Engineer: The target is the bacterial molybdopterin synthase catalytic subunit: MIAEITRAKIDGWRFDLRAHPQPQAGAEVVFTGVVRDTEGGRRIGALVYEHYEGMAQKELEKLALGAAERFGILDLRCVHRVGVIPVHEAAIVVLVRSKHRAEGFAAASWFMDRLKEVVPIWKTGSREA
The starting binder is a nanobody: QVQLVESGGGLVQAGGTLKLSCAASGSGLRIVVMAWYRQAPGKQRELVASIARTGSIYYADSVKGRFTISKDNAENTLYLRMNSLKPEDTAVYYCKAIIRVGGDNYPYWGQGTQVTVSS

This is the structural model for those sequences.
């Protein structure tokens, strides 16, 4: 439940990320990665993401736990969408909860950079607008 | 300019061993994961084994215990040592790399190398 990969629409998903209250949190940082209307200089209607099932899930979970430990945040929870993702829809949502904002921002930024370096999720193509 | 070049394929008798190599070339490669796929005639291309930048490894059930994936990070070279080969391992073997370009990850494929296992 710390991390999930799904083909389902995840817009608004953050309400499920808050299923367990965190009364010590003084800050929430939410990052939403949204599909833009261009790719490689061309207009598109959707992006196509794929992943190595199993490996991607495990790497994502390790990274979320690592972020919490590294930055002293209360938790980090995320969901990444794969498959065909229409323009303007979310590809990833990350919720960081922390006592104060500084560690929350740092953890969110670090997590997203590391995700792209080590988690085997990738763009395999796009669909026309 | 990313290029993946496979080598090491050939004809081998059942029970034999082959070692495949895949050299990745290009400037400043940021490889996230490398993998071997195979495609037998009339079948879909299937994942055989993969190795992540973190060192995590996956094997398909059909090859587990017989094949060993490894990499040489200094040379950006992927290997597949195939032991106890069976006729059903006959296929074109493809190298794949997921490489970060700009802010995103993209797949790159080699041209393939033929492995033929005779009974």
């Amino acid at each position: 439940m710390i991390a999930e990969i799904t083909r389902a629409k995840i817009d608004g998903w953050r309400f499920d990320l808050r299923a367990h209250p965190q009364p010590q949190a003084g800050a929430e940082v939410v990052f939403t990665g949204v599909v833009r209307d261009t790719e490689g200089g061309r207009r598109i209607g959707a992006l196509v993401y794929e992943h190595y099932e199993g490996m991607a899930q495990k790497e994502l979970e390790k990274l979320a736990l690592g972020a919490a430990e590294r930055f002293g945040i209360l938790d980090l929870r995320c969901v990444h969408r794969v498959g065909v993702i229409p323009v303007h829809e979310a590809a990833i949502v990350v919720l960081v909860r922390s006592k104060h904002r500084a560690e929350g921002f740092a953890a969110a930024s670090w997590f997203m950079d590391r995700l792209k370096e080590v988690v085997p999720i990738w763009k395999t193509g796009s669909r026309e607008a | 300019q990313v290029q993946l070049v496979e080598s090491g394929g050939g004809l081998v008798q059942a029970g034999g061993t082959l070692k495949l190599s895949c050299a990745a070339s290009g400037s400043g490669l940021r490889i996230v994961v490398m993998a071997w796929y195979r495609q037998a005639p009339g079948k879909q291309r299937e994942l055989v084994a993969s190795i992540a930048r973190t060192g995590s490894i996956y094997y398909a059930d059909s090859v587990k215990g017989r094949f060993t994936i490894s990499k040489d990070n200094a040379e950006n070279t992927l290997y597949l040592r195939m032991n106890s080969l069976k006729p059903e391992d006959t296929a074109v073997y493809y190298c794949k790399a997921i490489i970060r370009v700009g802010g995103d990850n993209y797949p790159y494929w080699g041209q393939g190398t033929q492995v033929t296992v005779s009974s």

Analyst: All the structures and binding effects discussed here are computed predictions, not measurements.

Engineer: Numbering each chain sequentially, binder K96 in CDR3 rests against target W122. Does K96->M raise, lower or preserve binding?

Analyst: It lowers predicted binding sharply, so the starting design remains the parent. The nanobody can no longer be placed reliably on the target. Methionine is similar in length, which suggests that lysine's charged tip matters, though the contacts don't show how.

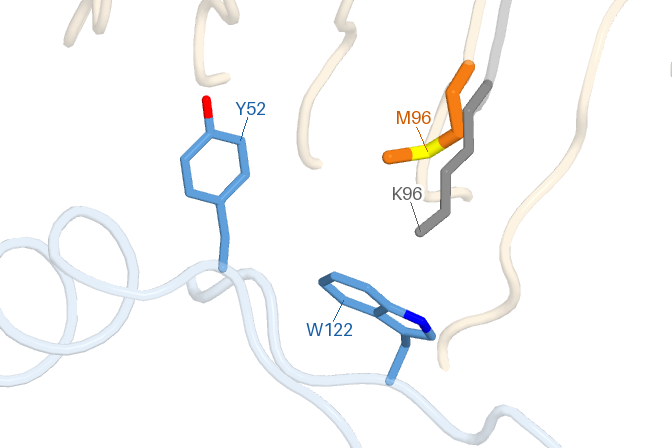
Binder K96->M near target Y52 and W122, with the old side chain gray, the new one orange and target residues blue. Throughout, dashed lines are the polar contacts of just the one model drawn; only those that persist from model to model count as bonds in the text.

Engineer: Binder T54 in CDR2 hydrogen-bonds to target E59 and packs against E59 and V118. True or false: T54->K strengthens binding.

Analyst: False; predicted binding gets much weaker. The lysine touches only target V118. Although its charge complements E59, it is probably too long to replace threonine's close hydrogen bond.

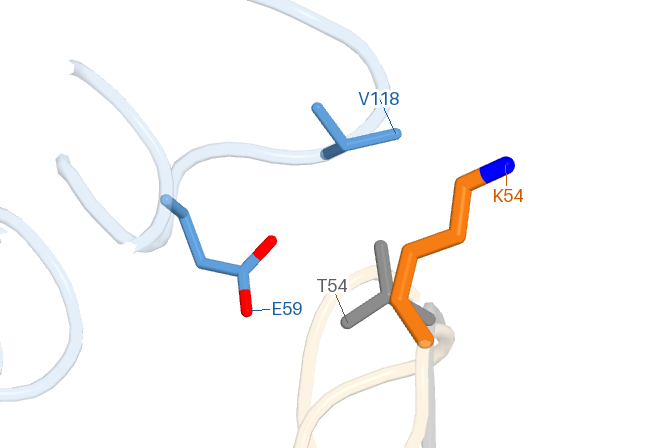
Binder T54->K with target E59 and V118.

Engineer: Binder R30 in CDR1 forms a salt bridge with target E117. Is R30->N worth pursuing?

Analyst: No, it is predicted to bind worse. The asparagine makes no lasting target contact, while binder R53 gains a hydrogen bond to the backbone of target E117. This design alone can't tell us whether losing arginine or introducing asparagine is responsible.

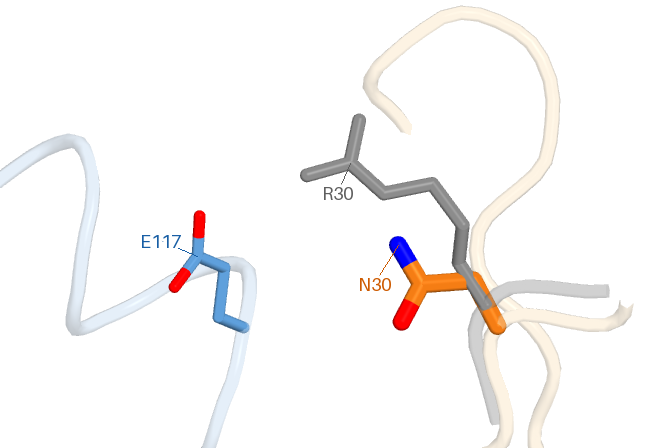
Binder R30->N beside target E117.

Engineer: R30->Q replaces the same salt-bridging arginine. In which direction does binding move, if any?

Analyst: No real change is predicted, and the parent keeps R30. Glutamine also loses contact with target E117, so the salt bridge appears dispensable. Asparagine's penalty may instead involve the loop's shape.

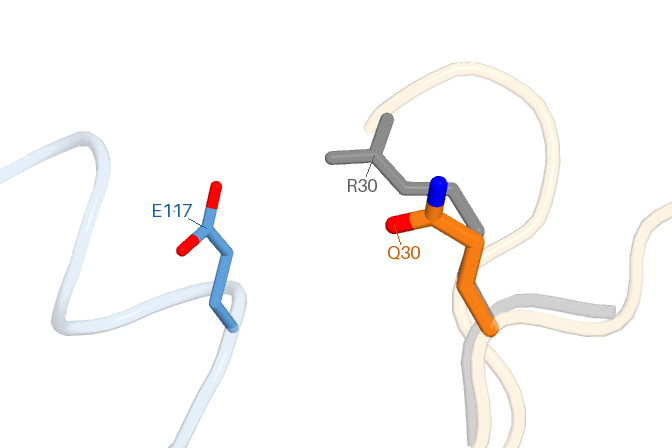
Binder R30->Q beside target E117.

Engineer: Binder V33 in CDR1 lies against target Y52 and P120, and binder Y58 in CDR2 grazes target M55. How would V33->A + Y58->D change the interaction?

Analyst: It would be expected to strengthen it, and this design becomes the parent. Binder A33 retains target Y52 but loses P120, and binder D58 skims target E53, G54 and M55. The hydrogen bond from framework Y37 to target Y52 drops out. Smaller side chains may let the surfaces settle together, but neither substitution can be credited alone.

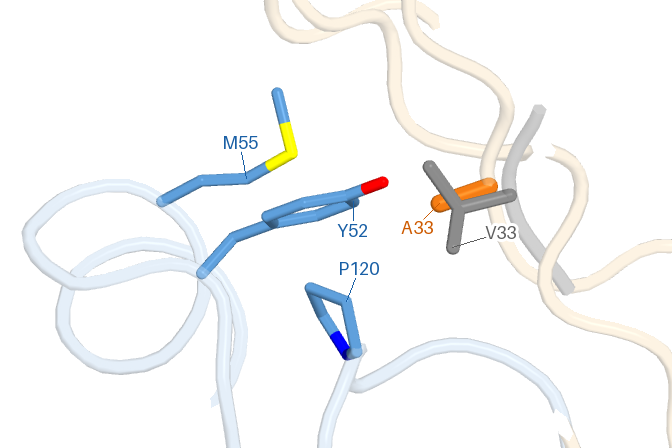
Binder V33->A with target Y52, M55 and P120.

Engineer: Binder A52 in CDR2 contacts target M55 and E59. Binder N105 in CDR3 hydrogen-bonds to the target backbone at K116 and I121, leans on W122 and pairs backbone to backbone with K123. If A52->R + N105->S were adopted, would it be worth keeping?

Analyst: No, predicted binding declines steeply, and no dependable bound arrangement emerges. Arginine may crowd the target helix, or serine may be too short for asparagine's hydrogen bonds. The two effects can't be separated here.

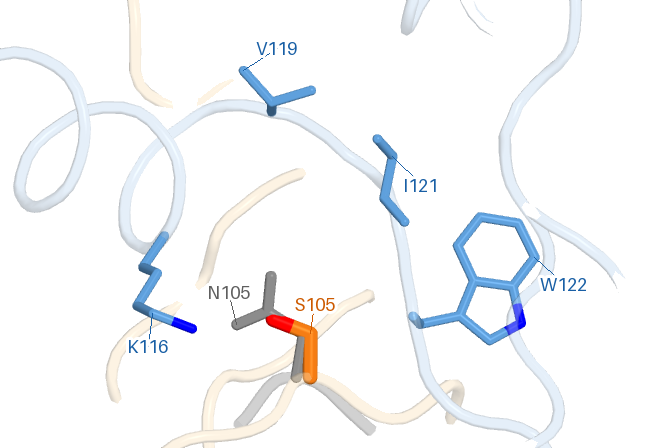
Binder N105->S with target K116, V119, I121 and W122.

Engineer: Binder I57 in CDR2 only brushes target M55. Does I57->Y raise, lower or preserve binding?

Analyst: It preserves predicted binding, and the parent stays as it is. Tyrosine makes the same glancing contact, so this position probably contributes little to the interface.

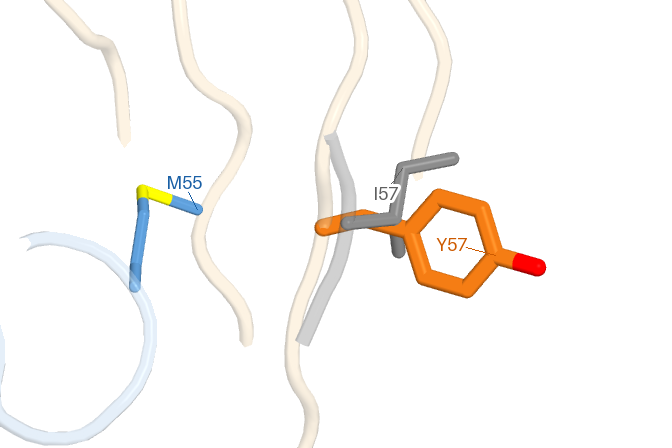
Binder I57->Y near target M55.

Engineer: Binder A33 sits against target Y52. True or false: A33->F strengthens binding.

Analyst: False; modelled binding gets far weaker. Phenylalanine reaches target Y52, M55 and P120, but touching more residues needn't mean fitting better. The ring likely takes more room than this spot offers.

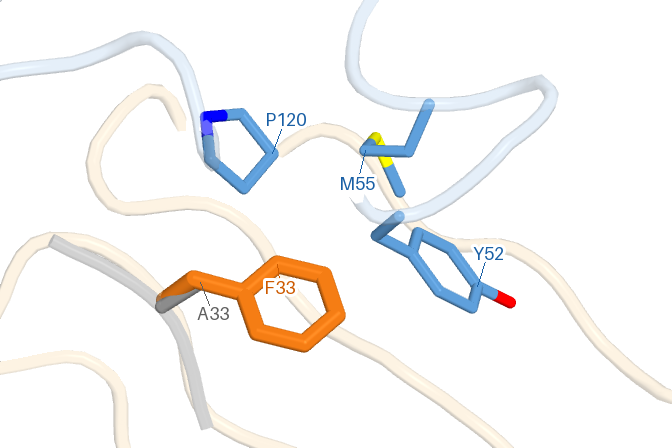
Binder A33->F with target Y52, M55 and P120.

Engineer: In the parent, binder R100 in CDR3 lies along target K116 and E117. Is R100->L worth pursuing?

Analyst: Yes, it is predicted to bind better, and it joins the parent. Leucine keeps both contacts. Lysine and glutamate have hydrocarbon stems beneath their charged tips, and leucine may cover those without bringing a positive charge near target K116.

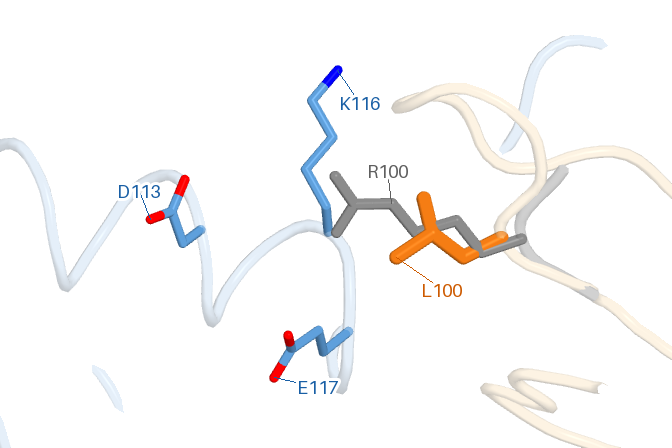
Binder R100->L with target D113, K116 and E117.

Engineer: Binder A35 in CDR1 touches target Y52, and binder S56 in CDR2 hydrogen-bonds to target E59. For A35->P + S56->L, which way does binding move, if at all?

Analyst: Downward: predicted binding deteriorates. The proline hardly reaches target Y52, and the leucine trades the hydrogen bond for packing against target M55, K58 and E59. Binder V32 gains target V119 and P120, but binder A33 loses target Y52 and binder K96 loses target W122. Proline may distort its strand, or the missing hydrogen bond may be the cost.

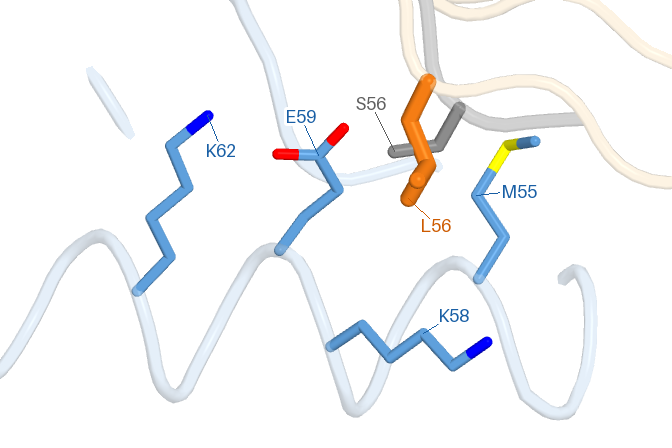
Binder S56->L with target M55, K58, E59 and K62.

Engineer: Binder T54 has its hydrogen bond to target E59 and its packing with E59 and V118. How would T54->H change the interaction?

Analyst: It would be expected to weaken it. Histidine keeps target V118 and loses E59, while binder V32 picks up target P120. Lysine loses E59 too, suggesting that a compact hydroxyl-bearing residue suits this position.

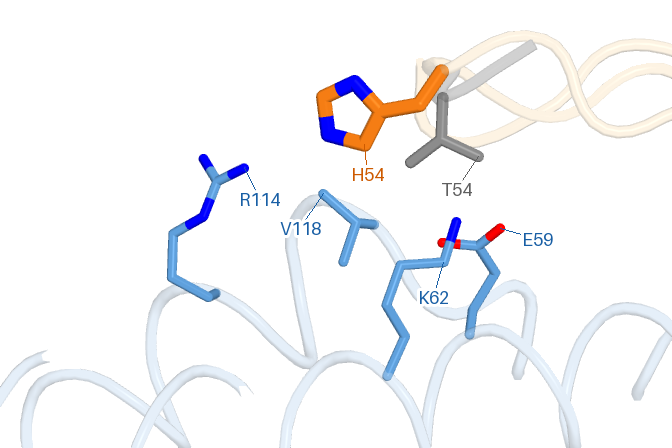
Binder T54->H with target E59, K62, R114 and V118.

Engineer: Binder V32 in CDR1 nestles against target E117 and V118, and binder R53 in CDR2 sits near the like charge of target R114. Would V32->Y + R53->H be worth keeping?

Analyst: No, computed binding falls a long way, leaving no trustworthy placement. Histidine might ease the charge repulsion, while tyrosine may be too bulky for valine's space, but the pair doesn't reveal their separate effects.

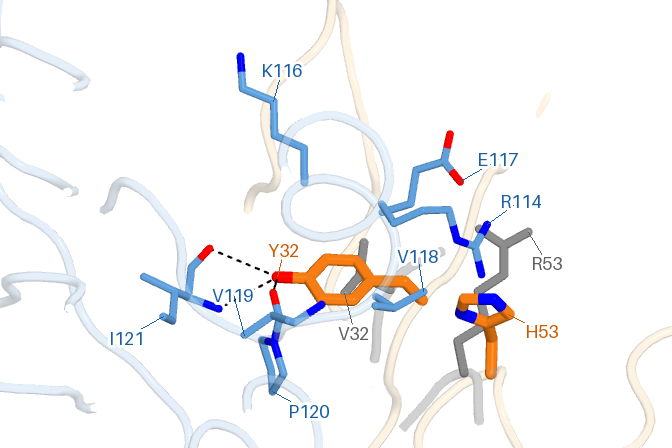
Binder V32->Y + R53->H with target R114 and K116 through I121.

Engineer: Binder A33 contacts target Y52, whereas binder I99 in CDR3 has no consistent target partner. Does A33->F + I99->L raise, lower or preserve binding?

Analyst: It lowers predicted binding greatly. Phenylalanine again meets target Y52, M55 and P120, and the leucine finds no regular partner. Binder A35 loses target Y52, binder K96 loses target W122, and binder R53 is no longer near target R114. Since A33->F is very unfavorable alone, crowding by the ring is the likeliest cause.

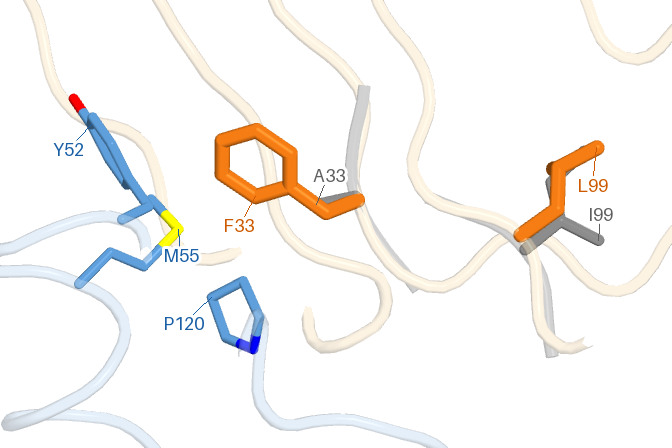
Binder A33->F + I99->L with target Y52, M55 and P120.

Engineer: In the current parent, binder A52 rests on target M55. True or false: A52->L strengthens binding.

Analyst: True, predicted binding improves, and this becomes the parent. Leucine spans target M55, E59 and P120. Binder D58 now packs against target M55, although binder A35 loses target Y52. The branched hydrophobic side chain probably fills space that alanine leaves empty.

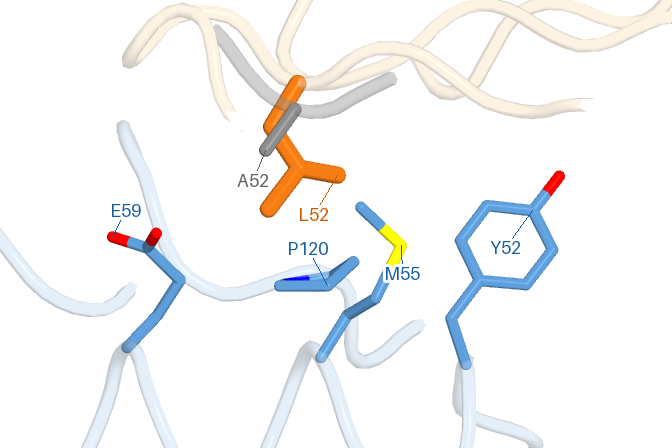
Binder A52->L with target Y52, M55, E59 and P120.

Engineer: Binder D104 in CDR3 forms salt bridges with target K116 and K123 and also presses against K123. Is D104->S worth pursuing?

Analyst: Not for binding; the prediction is about the same, so D104 stays. Serine hydrogen-bonds to target K123 and keeps the packing. A neutral polar contact apparently can stand in for these salt bridges.

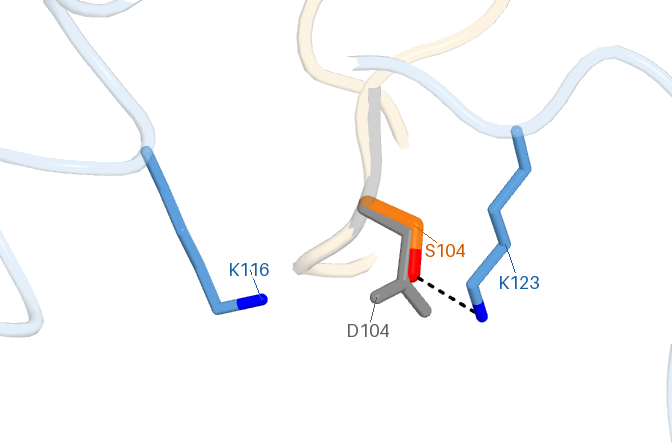
Binder D104->S with target K116 and K123.

Engineer: Binder V32 contacts target E117 and V118. For V32->E, what is the direction of any change?

Analyst: Downward: predicted binding deteriorates severely, and the bound position becomes uncertain. A carboxylate would plausibly be repelled by target E117 and poorly accommodated beside the nonpolar V118.

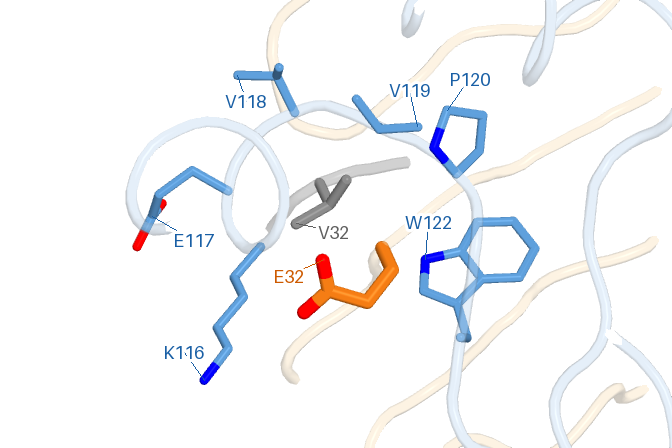
Binder V32->E with target K116 through P120 and W122.

Engineer: Binder L52 lies against target M55, E59 and P120. How would L52->M change the interaction?

Analyst: It is predicted to weaken it. Methionine keeps those partners and adds target Y52, and binder S56 gains target M55. Binder Y37 exchanges its hydrogen bond to target Y52, present again in this parent, for packing. That exchange or methionine's greater flexibility may account for the decline.

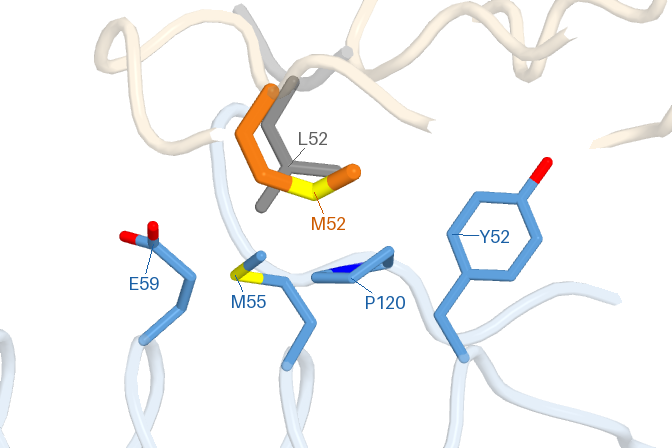
Binder L52->M with target Y52, M55, E59 and P120.

Engineer: Binder D104 pairs with target K116 and K123, and binder Y106, also in CDR3, hydrogen-bonds to target E39 and rests on K123. If D104->N + Y106->N were adopted, would it be worth keeping?

Analyst: No, predicted binding declines. Binder N104 hydrogen-bonds to and packs against target K123, as serine does, while binder N106 only grazes target W122 and K123. Given that serine is tolerated at 104, losing the tyrosine seems the likelier cause, though no design isolates it.

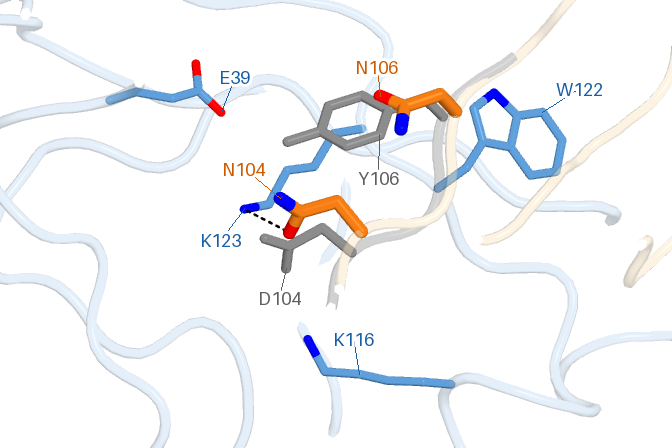
Binder D104->N + Y106->N with target E39, K116, W122 and K123.

Engineer: Which design comes out best overall?

Analyst: The one carrying V33->A + A52->L + Y58->D + R100->L. It is predicted to bind far better than the start, with a confidently modelled interface.
Its sequence is: QVQLVESGGGLVQAGGTLKLSCAASGSGLRIVAMAWYRQAPGKQRELVASILRTGSIDYADSVKGRFTISKDNAENTLYLRMNSLKPEDTAVYYCKAIILVGGDNYPYWGQGTQVTVSS

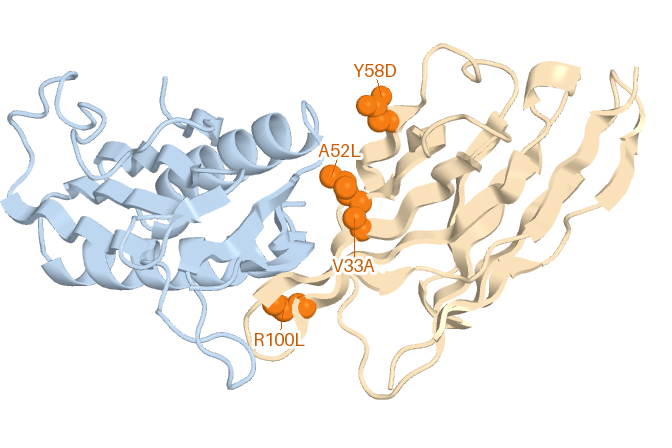
The whole final complex, with the target pale blue, the binder pale orange and the side chains that differ from the start as orange spheres.

Engineer: What does this target want from a binder?

Analyst: The predictions favor well-fitted nonpolar side chains around target Y52, M55, V118 and P120. On the binder, that means valine at 32, a small residue at 33, and leucine over alanine or methionine at 52, with Y37, L47 and S50 also meeting target Y52. Nearby, they favor short hydroxyl-bearing residues facing target E59, at binder 54 and, less certainly, 56.

In CDR3, they favor leucine over arginine at 100, against target K116 and E117. The best design also keeps binder K96, I98 and P107 on target W122, binder N105 bonded to the target backbone, and binder Y106 reaching target E39. Binder positions 30, 57 and 104 have some latitude, tolerating glutamine, tyrosine and serine respectively.

The predictions argue against phenylalanine at binder 33, glutamate at 32, lysine or histidine at 54, methionine at 96 and asparagine at 30. On this surface, side-chain size and shape appear to count for more than added contacts or salt bridges.